The target is Co-chaperone DjlA N-terminal domain-containing protein, from bacteria.

Target sequence: MYALRLEPEFINNLTPEGRRWLARAVVNMINIDGKLDPNEMPYMHDAVILIDEMERTELLENAQKRKYMDLPNLTTDRKYVGELLYYFASIVAADSKISPSEVEFLKALGAKLGLPEQAVQDALDWTTKYLELQKIRLDSEIELANISPLYQTVESKLHEIDAQRK

Starting nanobody, numbered sequentially along the chain: QVQLVESGGGLVQAGGSLRLSCAASGFTSSDAFVYWYRQAPGKEREWVAAIIEDFNLIRYADSVKGRFTISRDNAKNTVYLQMNSLKPEDTAVYYCNVEVYRGISRYNKYWGQGTQVTVSA

Every structure here is a prediction, and every binding outcome is inferred from those structures without measurement.

The first design changes two CDR1 residues, phenylalanine 33 to serine and tyrosine 35 to histidine. Phe33 rests on the target's Met41, Pro42 and His45, and Tyr35 on its Pro38 and Met41. The pair is predicted to be advantageous and is kept in the working design. Both smaller residues touch only Met41, while the binder's Tyr101 gains contact with Pro42. Less bulk may let neighboring loops settle more closely.

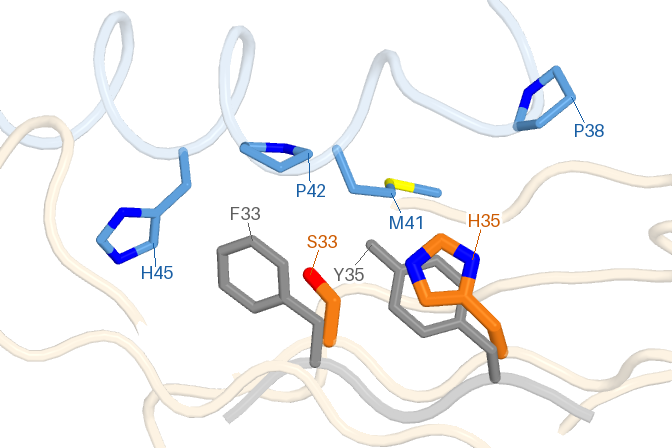
Phenylalanine 33 to serine and tyrosine 35 to histidine near target Pro38, Met41, Pro42 and His45, with old side chains gray, new ones orange and target residues blue. The close-ups each come from a single predicted structure, whose polar contacts are dashed; the text counts only contacts that most of the models share.

Next come histidine 35 to lysine and, in CDR2, arginine 59 to lysine. His35 touches target Met41, while Arg59 forms a salt bridge with target Glu40 and a hydrogen bond to the Ala63 backbone. Predicted affinity is much lower. Both lysines find backbone hydrogen bonds, but the salt bridge disappears. Positive charge alone may not replace arginine's reach and broad bonding group.

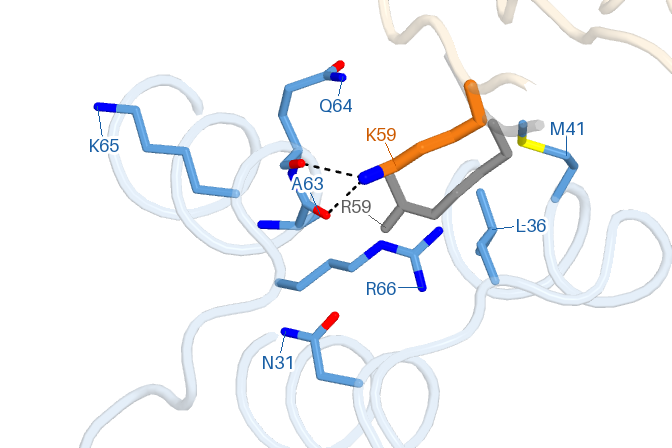
Arginine 59 to lysine near target Leu36, Met41, Ala63, Gln64 and Arg66.

Three CDR2 substitutions follow: isoleucine 52 to tyrosine, phenylalanine 55 to tyrosine and isoleucine 58 to arginine. On the target, Ile52 contacts Met41, Met44 and His45, Phe55 covers His45, Val48 and Leu60, and the Ile58 backbone bonds to Gln64. This design ranks better and becomes the working design. Tyr52 takes over the patch that Tyr55 leaves and hydrogen-bonds to His45. Arg58 keeps the backbone bond, and the binder's Arg59 adds a salt bridge to target Asp37. A ring that both packs and bonds plausibly helps, though no substitution is tested alone.

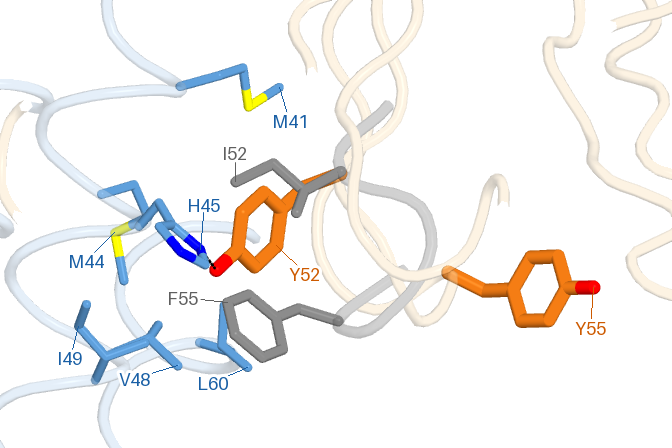
Isoleucine 52 to tyrosine and phenylalanine 55 to tyrosine beside target Met41, His45, Val48 and Leu60.

In CDR3, the next design changes tyrosine 101 to threonine and serine 105 to glutamine. Tyr101 lies against target Pro42 and His45 and bonds to the Met41 backbone, while Ser105 hydrogen-bonds with target Leu6 and Asp46. These changes are predicted to diminish binding sharply. The nanobody shifts, Thr101 loses its backbone bond, and Gln105 only grazes target Arg5. Threonine is probably too short, and glutamine too long, to preserve those bonds.

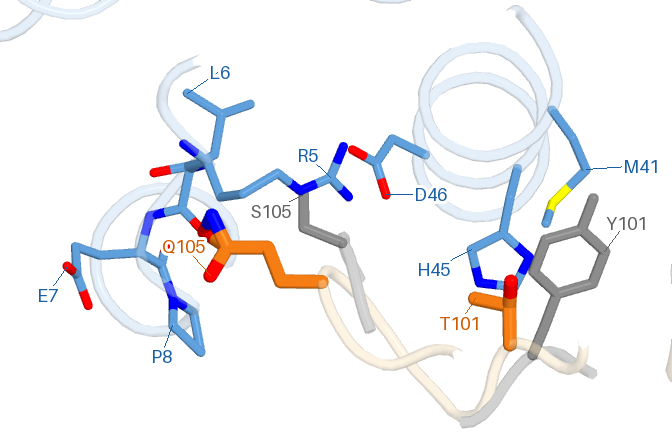
Tyrosine 101 to threonine and serine 105 to glutamine near target Arg5, Leu6, Met41, His45 and Asp46.

Serine 33 to phenylalanine is then paired with glutamate 99 to asparagine in CDR3. Ser33 touches target Met41, and Glu99 touches Pro42. The result ranks worse. Phe33 reaches both target residues and Asn99 retains Pro42, but the binder loses the Arg59 bridge to Asp37 and the Tyr101 bond to Met41. The restored ring may crowd its neighbors.

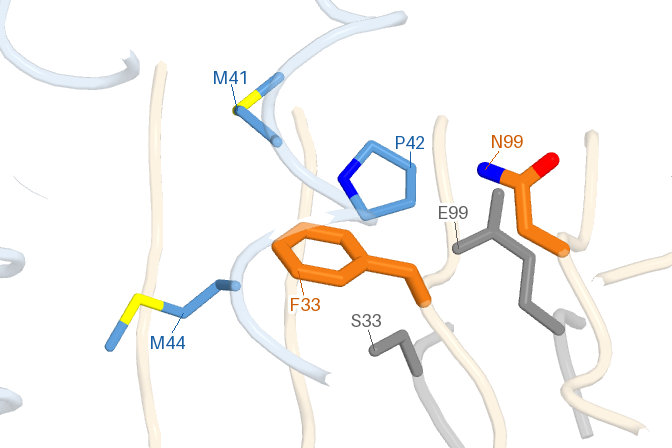
Serine 33 to phenylalanine and glutamate 99 to asparagine by target Met41, Pro42 and Met44.

Another design combines asparagine 56 to tyrosine, leucine 57 to phenylalanine and serine 105 to isoleucine. In CDR2, Asn56 brushes target Gln64, and Leu57 nestles among Met41, Met44, Ala63 and Gln64. Ser105 bonds to target Leu6 and Asp46. The combination is predicted to be severely damaging, and no reliable complex emerges. Crowding at 57 or loss of the serine hydroxyl could be responsible.

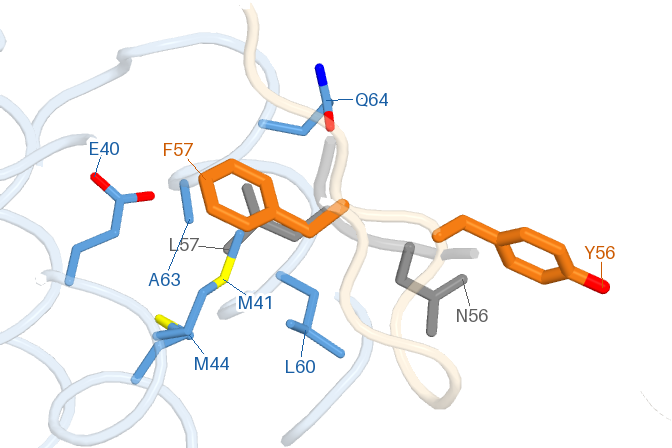
Leucine 57 to phenylalanine and asparagine 56 to tyrosine, overlaid on the earlier pose near target Met41, Met44, Ala63 and Gln64.

Glutamate 53 to proline, in CDR2, comes with arginine 59 to isoleucine. Glu53 hardly reaches target His45, whereas Arg59 pairs with Asp37 and Glu40. Predicted affinity falls steeply, and the binder cannot be placed with confidence. Isoleucine offers the two carboxylates neither charge nor hydrogen bonds, a likely cost.

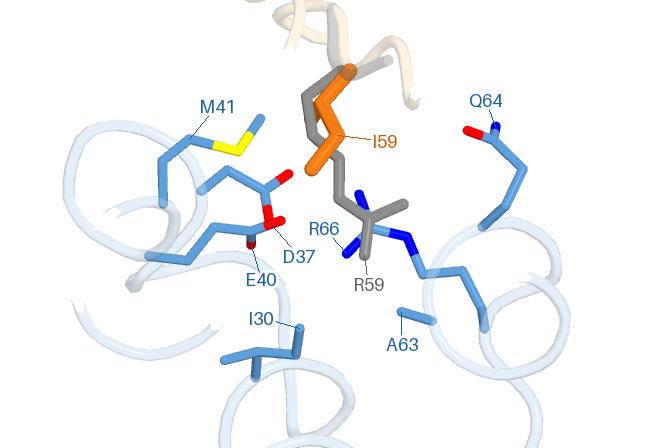
Arginine 59 to isoleucine, superimposed on the earlier pose beside target Asp37, Glu40, Ala63 and Arg66.

The following design changes glutamate 53 to methionine, arginine 59 to tyrosine and serine 105 to isoleucine. Glu53 is peripheral, but Arg59 engages target Asp37 and Glu40, and Ser105 engages Leu6 and Asp46. It ranks far worse, with an uncertain binding mode. Two polar anchors are removed together, so their contributions cannot be separated.

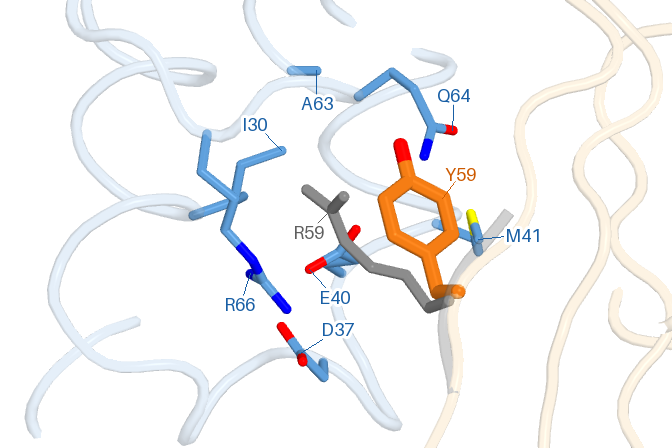
Arginine 59 to tyrosine, placed on the earlier pose near target Asp37, Glu40, Ala63 and Arg66.

Within CDR2, isoleucine 51 to leucine joins leucine 57 to glutamate. Ile51 only skims target Met41, while Leu57 sits against both Met41 and Met44. The pair is predicted to diminish binding greatly and yields no dependable pose. Burying a carboxylate beside two methionines would probably be costly.

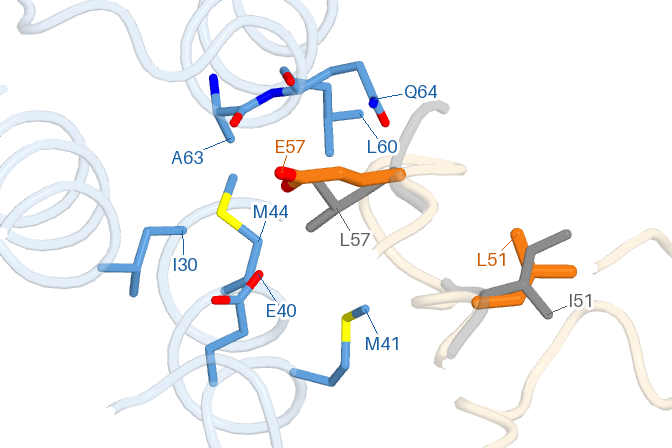
Leucine 57 to glutamate and isoleucine 51 to leucine, overlaid on the earlier pose near target Glu40, Met41, Met44 and Ala63.

The next substitutions are tyrosine 52 to methionine, glutamate 53 to proline and isoleucine 104 to leucine. Tyr52 spans target Met41, His45, Val48 and Leu60, and Glu53 lies at the edge of His45. In CDR3, Ile104 fits among target Leu6, Ile11, Asp46, Ile49 and Leu50. The set is predicted to be tolerated, ranking about level with the working design, which is retained. Met52 contacts Met41, Met44 and His45, Pro53 has no lasting contact, and Leu104 keeps every partner except Leu6. Hydrophobic packing seems to suffice at 52 and 104. Tolerance of Pro53 here also points to the loss of Arg59 in the earlier proline design.

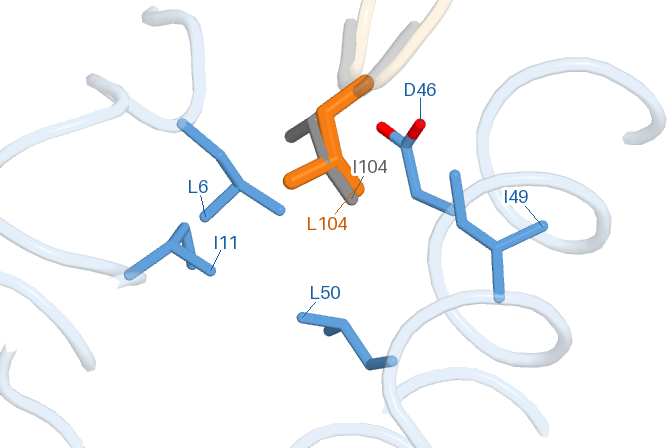
Isoleucine 104 to leucine among target Leu6, Ile11, Asp46, Ile49 and Leu50.

Tyrosine 101 to serine and tyrosine 107 to histidine alter two CDR3 rings. Both touch target Pro42, and Tyr101 also meets Met41 and His45. Predicted affinity is far lower. Neither replacement holds the target appreciably, the pose moves, and the binder's Tyr52 leaves His45 and Leu60. The rings may brace CDR2 as well as covering the target helix.

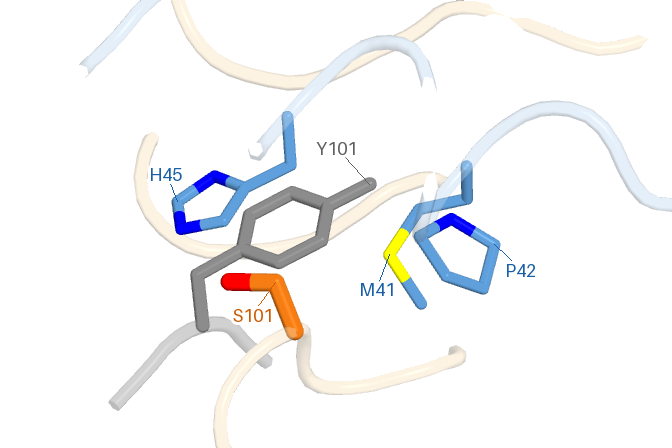
Tyrosine 101 to serine beside target Met41, Pro42 and His45.

A further design makes tyrosine 52 to serine, leucine 57 to phenylalanine and arginine 106 to tyrosine. Tyr52 and Leu57 flank target Met41, while Arg106 in CDR3 sits near the similarly charged target Arg5. This ranks much worse, and the complex is not confidently modelled. Any relief of repulsion is probably outweighed by a gap at 52 or excess bulk at 57.

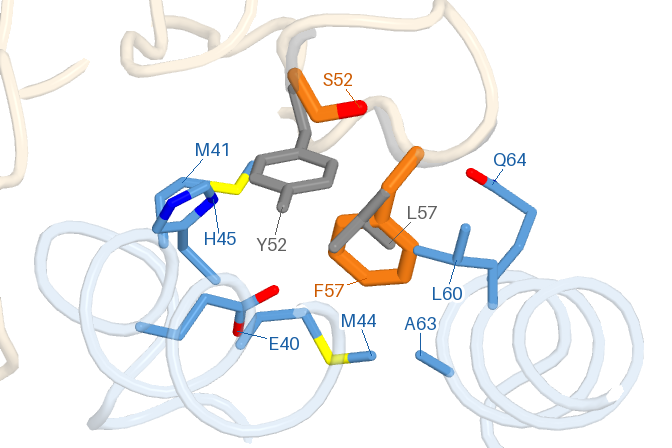
Leucine 57 to phenylalanine and tyrosine 52 to serine, superimposed on the earlier pose near target Met41, Met44, His45 and Leu60.

Asparagine 56 to valine accompanies tyrosine 101 to leucine. Asn56 scarcely meets target Gln64, and Tyr101 engages Met41, Pro42 and His45. The outcome is predicted to be strongly damaging. Val56 gains target Leu60, but Leu101 keeps only His45, and the binder's Tyr52 loses both His45 and Leu60. Hydrophobicity alone seems insufficient at 101.

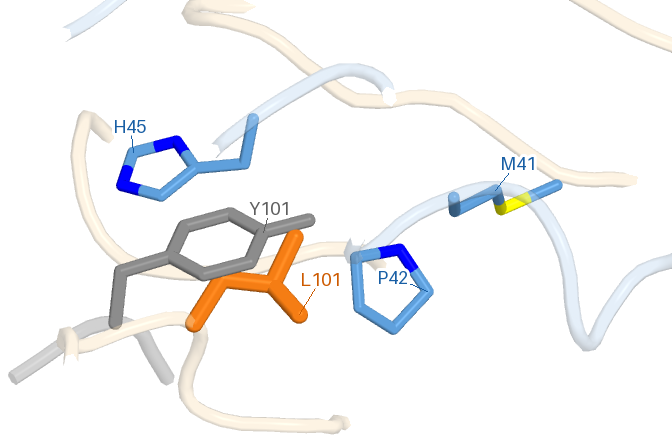
Tyrosine 101 to leucine against target Met41, Pro42 and His45.

Three CDR3 residues then change: glycine 103 to phenylalanine, isoleucine 104 to phenylalanine and tyrosine 107 to leucine. Gly103 grazes target Asp46 and Ile49, Ile104 occupies the adjoining hydrophobic patch, and Tyr107 rests on Pro42. Predicted affinity drops markedly. Leu107 retains Pro42, but Phe103 finds no stable partner and Phe104 loses Ile49 and Leu50. The patch may suit a branched aliphatic side chain better than a flat ring.

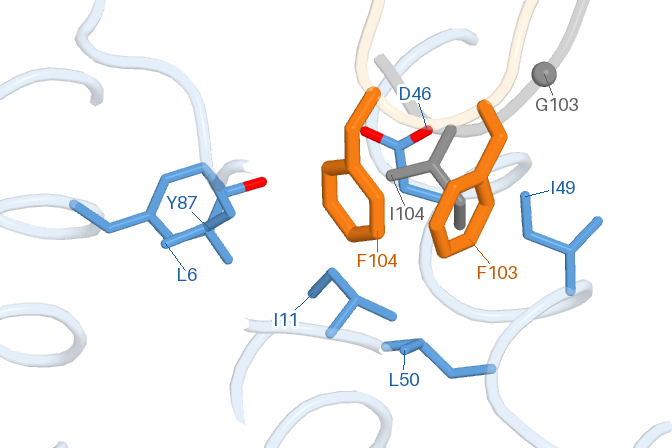
Isoleucine 104 to phenylalanine and glycine 103 to phenylalanine near target Leu6, Ile11, Asp46, Ile49 and Leu50.

Histidine 35 to valine, asparagine 56 to isoleucine and tyrosine 101 to glutamine are introduced together. His35 and Asn56 make only glancing contacts, while Tyr101 bonds to the target's Met41 backbone and covers Pro42 and His45. The design ranks far worse. Val35 packs against target Pro38 and Met41, and Ile56 against Thr57, Leu60 and Glu61, yet Gln101 holds only His45. As with every replacement of Tyr101, the binder's Tyr52 loses its bond to His45, suggesting that the two tyrosines work together.

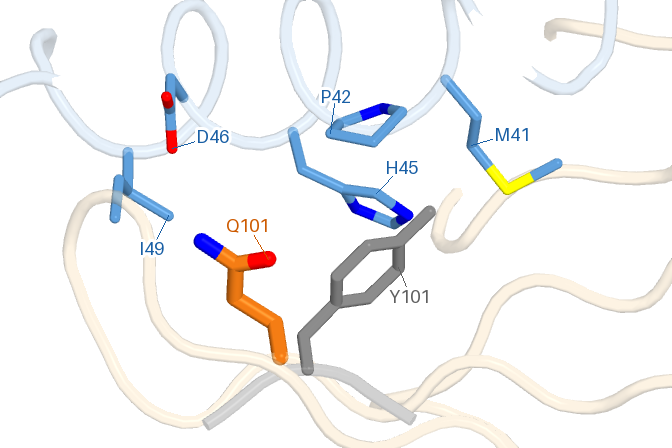
Tyrosine 101 to glutamine near target Met41, Pro42, His45 and Asp46.

The next design has tyrosine 52 to tryptophan, serine 105 to glycine and tyrosine 107 to phenylalanine. Tyr52 bonds to target His45 and reaches Val48 and Leu60, Ser105 bonds to Leu6 and Asp46, and Tyr107 touches Pro42. Predicted affinity is lower. Trp52 retains only Met41 and His45, Gly105 bonds to Arg5 and Asp46 through its backbone, and Phe107 stays on Pro42. The bulky indole or the missing serine hydroxyl may explain the decline.

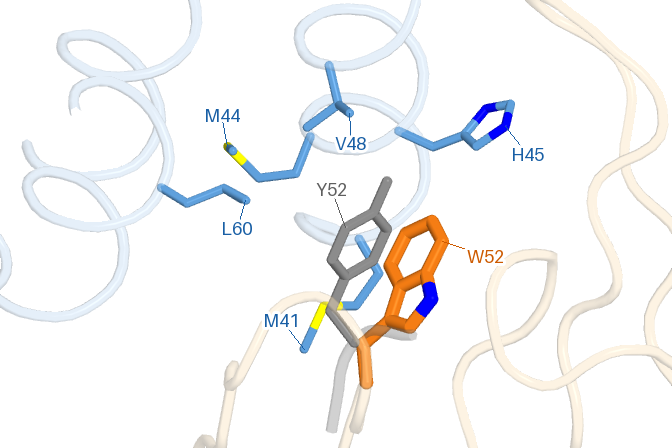
Tyrosine 52 to tryptophan beside target Met41, Met44, His45, Val48 and Leu60.

Leucine 57 to phenylalanine is also combined with arginine 59 to proline. Leu57 packs by target Met41 and Met44, and Arg59 bridges Asp37 and Glu40. This is predicted to be highly damaging, leaving no trustworthy pose. Proline removes the charge and may distort the strand, while the ring may again be too large.

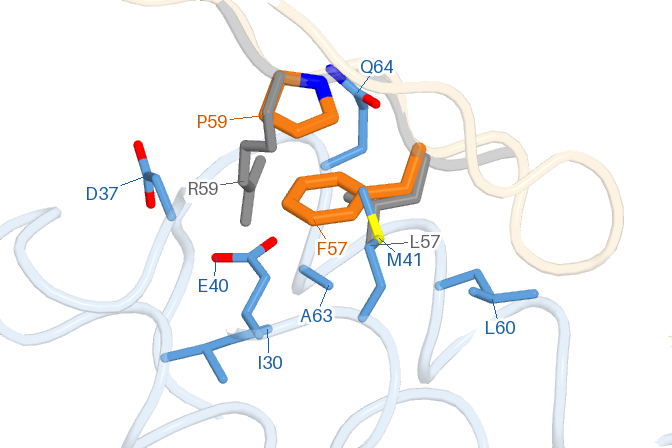
Leucine 57 to phenylalanine and arginine 59 to proline, overlaid on the earlier pose near target Asp37, Glu40, Met41, Met44 and Ala63.

The best design overall is the third, carrying Ser33, His35, Tyr52, Tyr55 and Arg58. It ranks far better than the start and has a confidently predicted interface.

Final sequence: QVQLVESGGGLVQAGGSLRLSCAASGFTSSDASVHWYRQAPGKEREWVAAIYEDYNLRRYADSVKGRFTISRDNAKNTVYLQMNSLKPEDTAVYYCNVEVYRGISRYNKYWGQGTQVTVSA

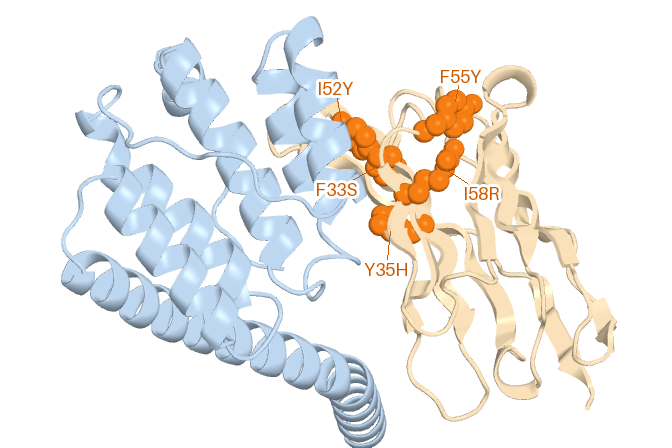
The whole final complex, with the target pale blue, the binder pale orange and side chains that differ from the start as orange spheres.

For this target, the predictions favor covering the helical surface around Met41, Pro42 and His45 with tyrosine at binder position 101, tyrosine or methionine at 52, leucine at 57 and a small residue at 33. On one flank, they favor arginine at 59 to pair with target Asp37 and Glu40, despite the nearby positive Arg66. On the other, they favor isoleucine or leucine at 104 against target Ile11, Ile49 and Leu50, with serine at 105 bonding to Leu6 and Asp46.

Because the substitutions come in groups, these preferences remain inferences. The predictions argue against replacing the binder's Tyr101 or Arg59, placing a ring or negative charge at 57, enlarging 104 or 105, and trading established polar bonds for extra packing at the rim.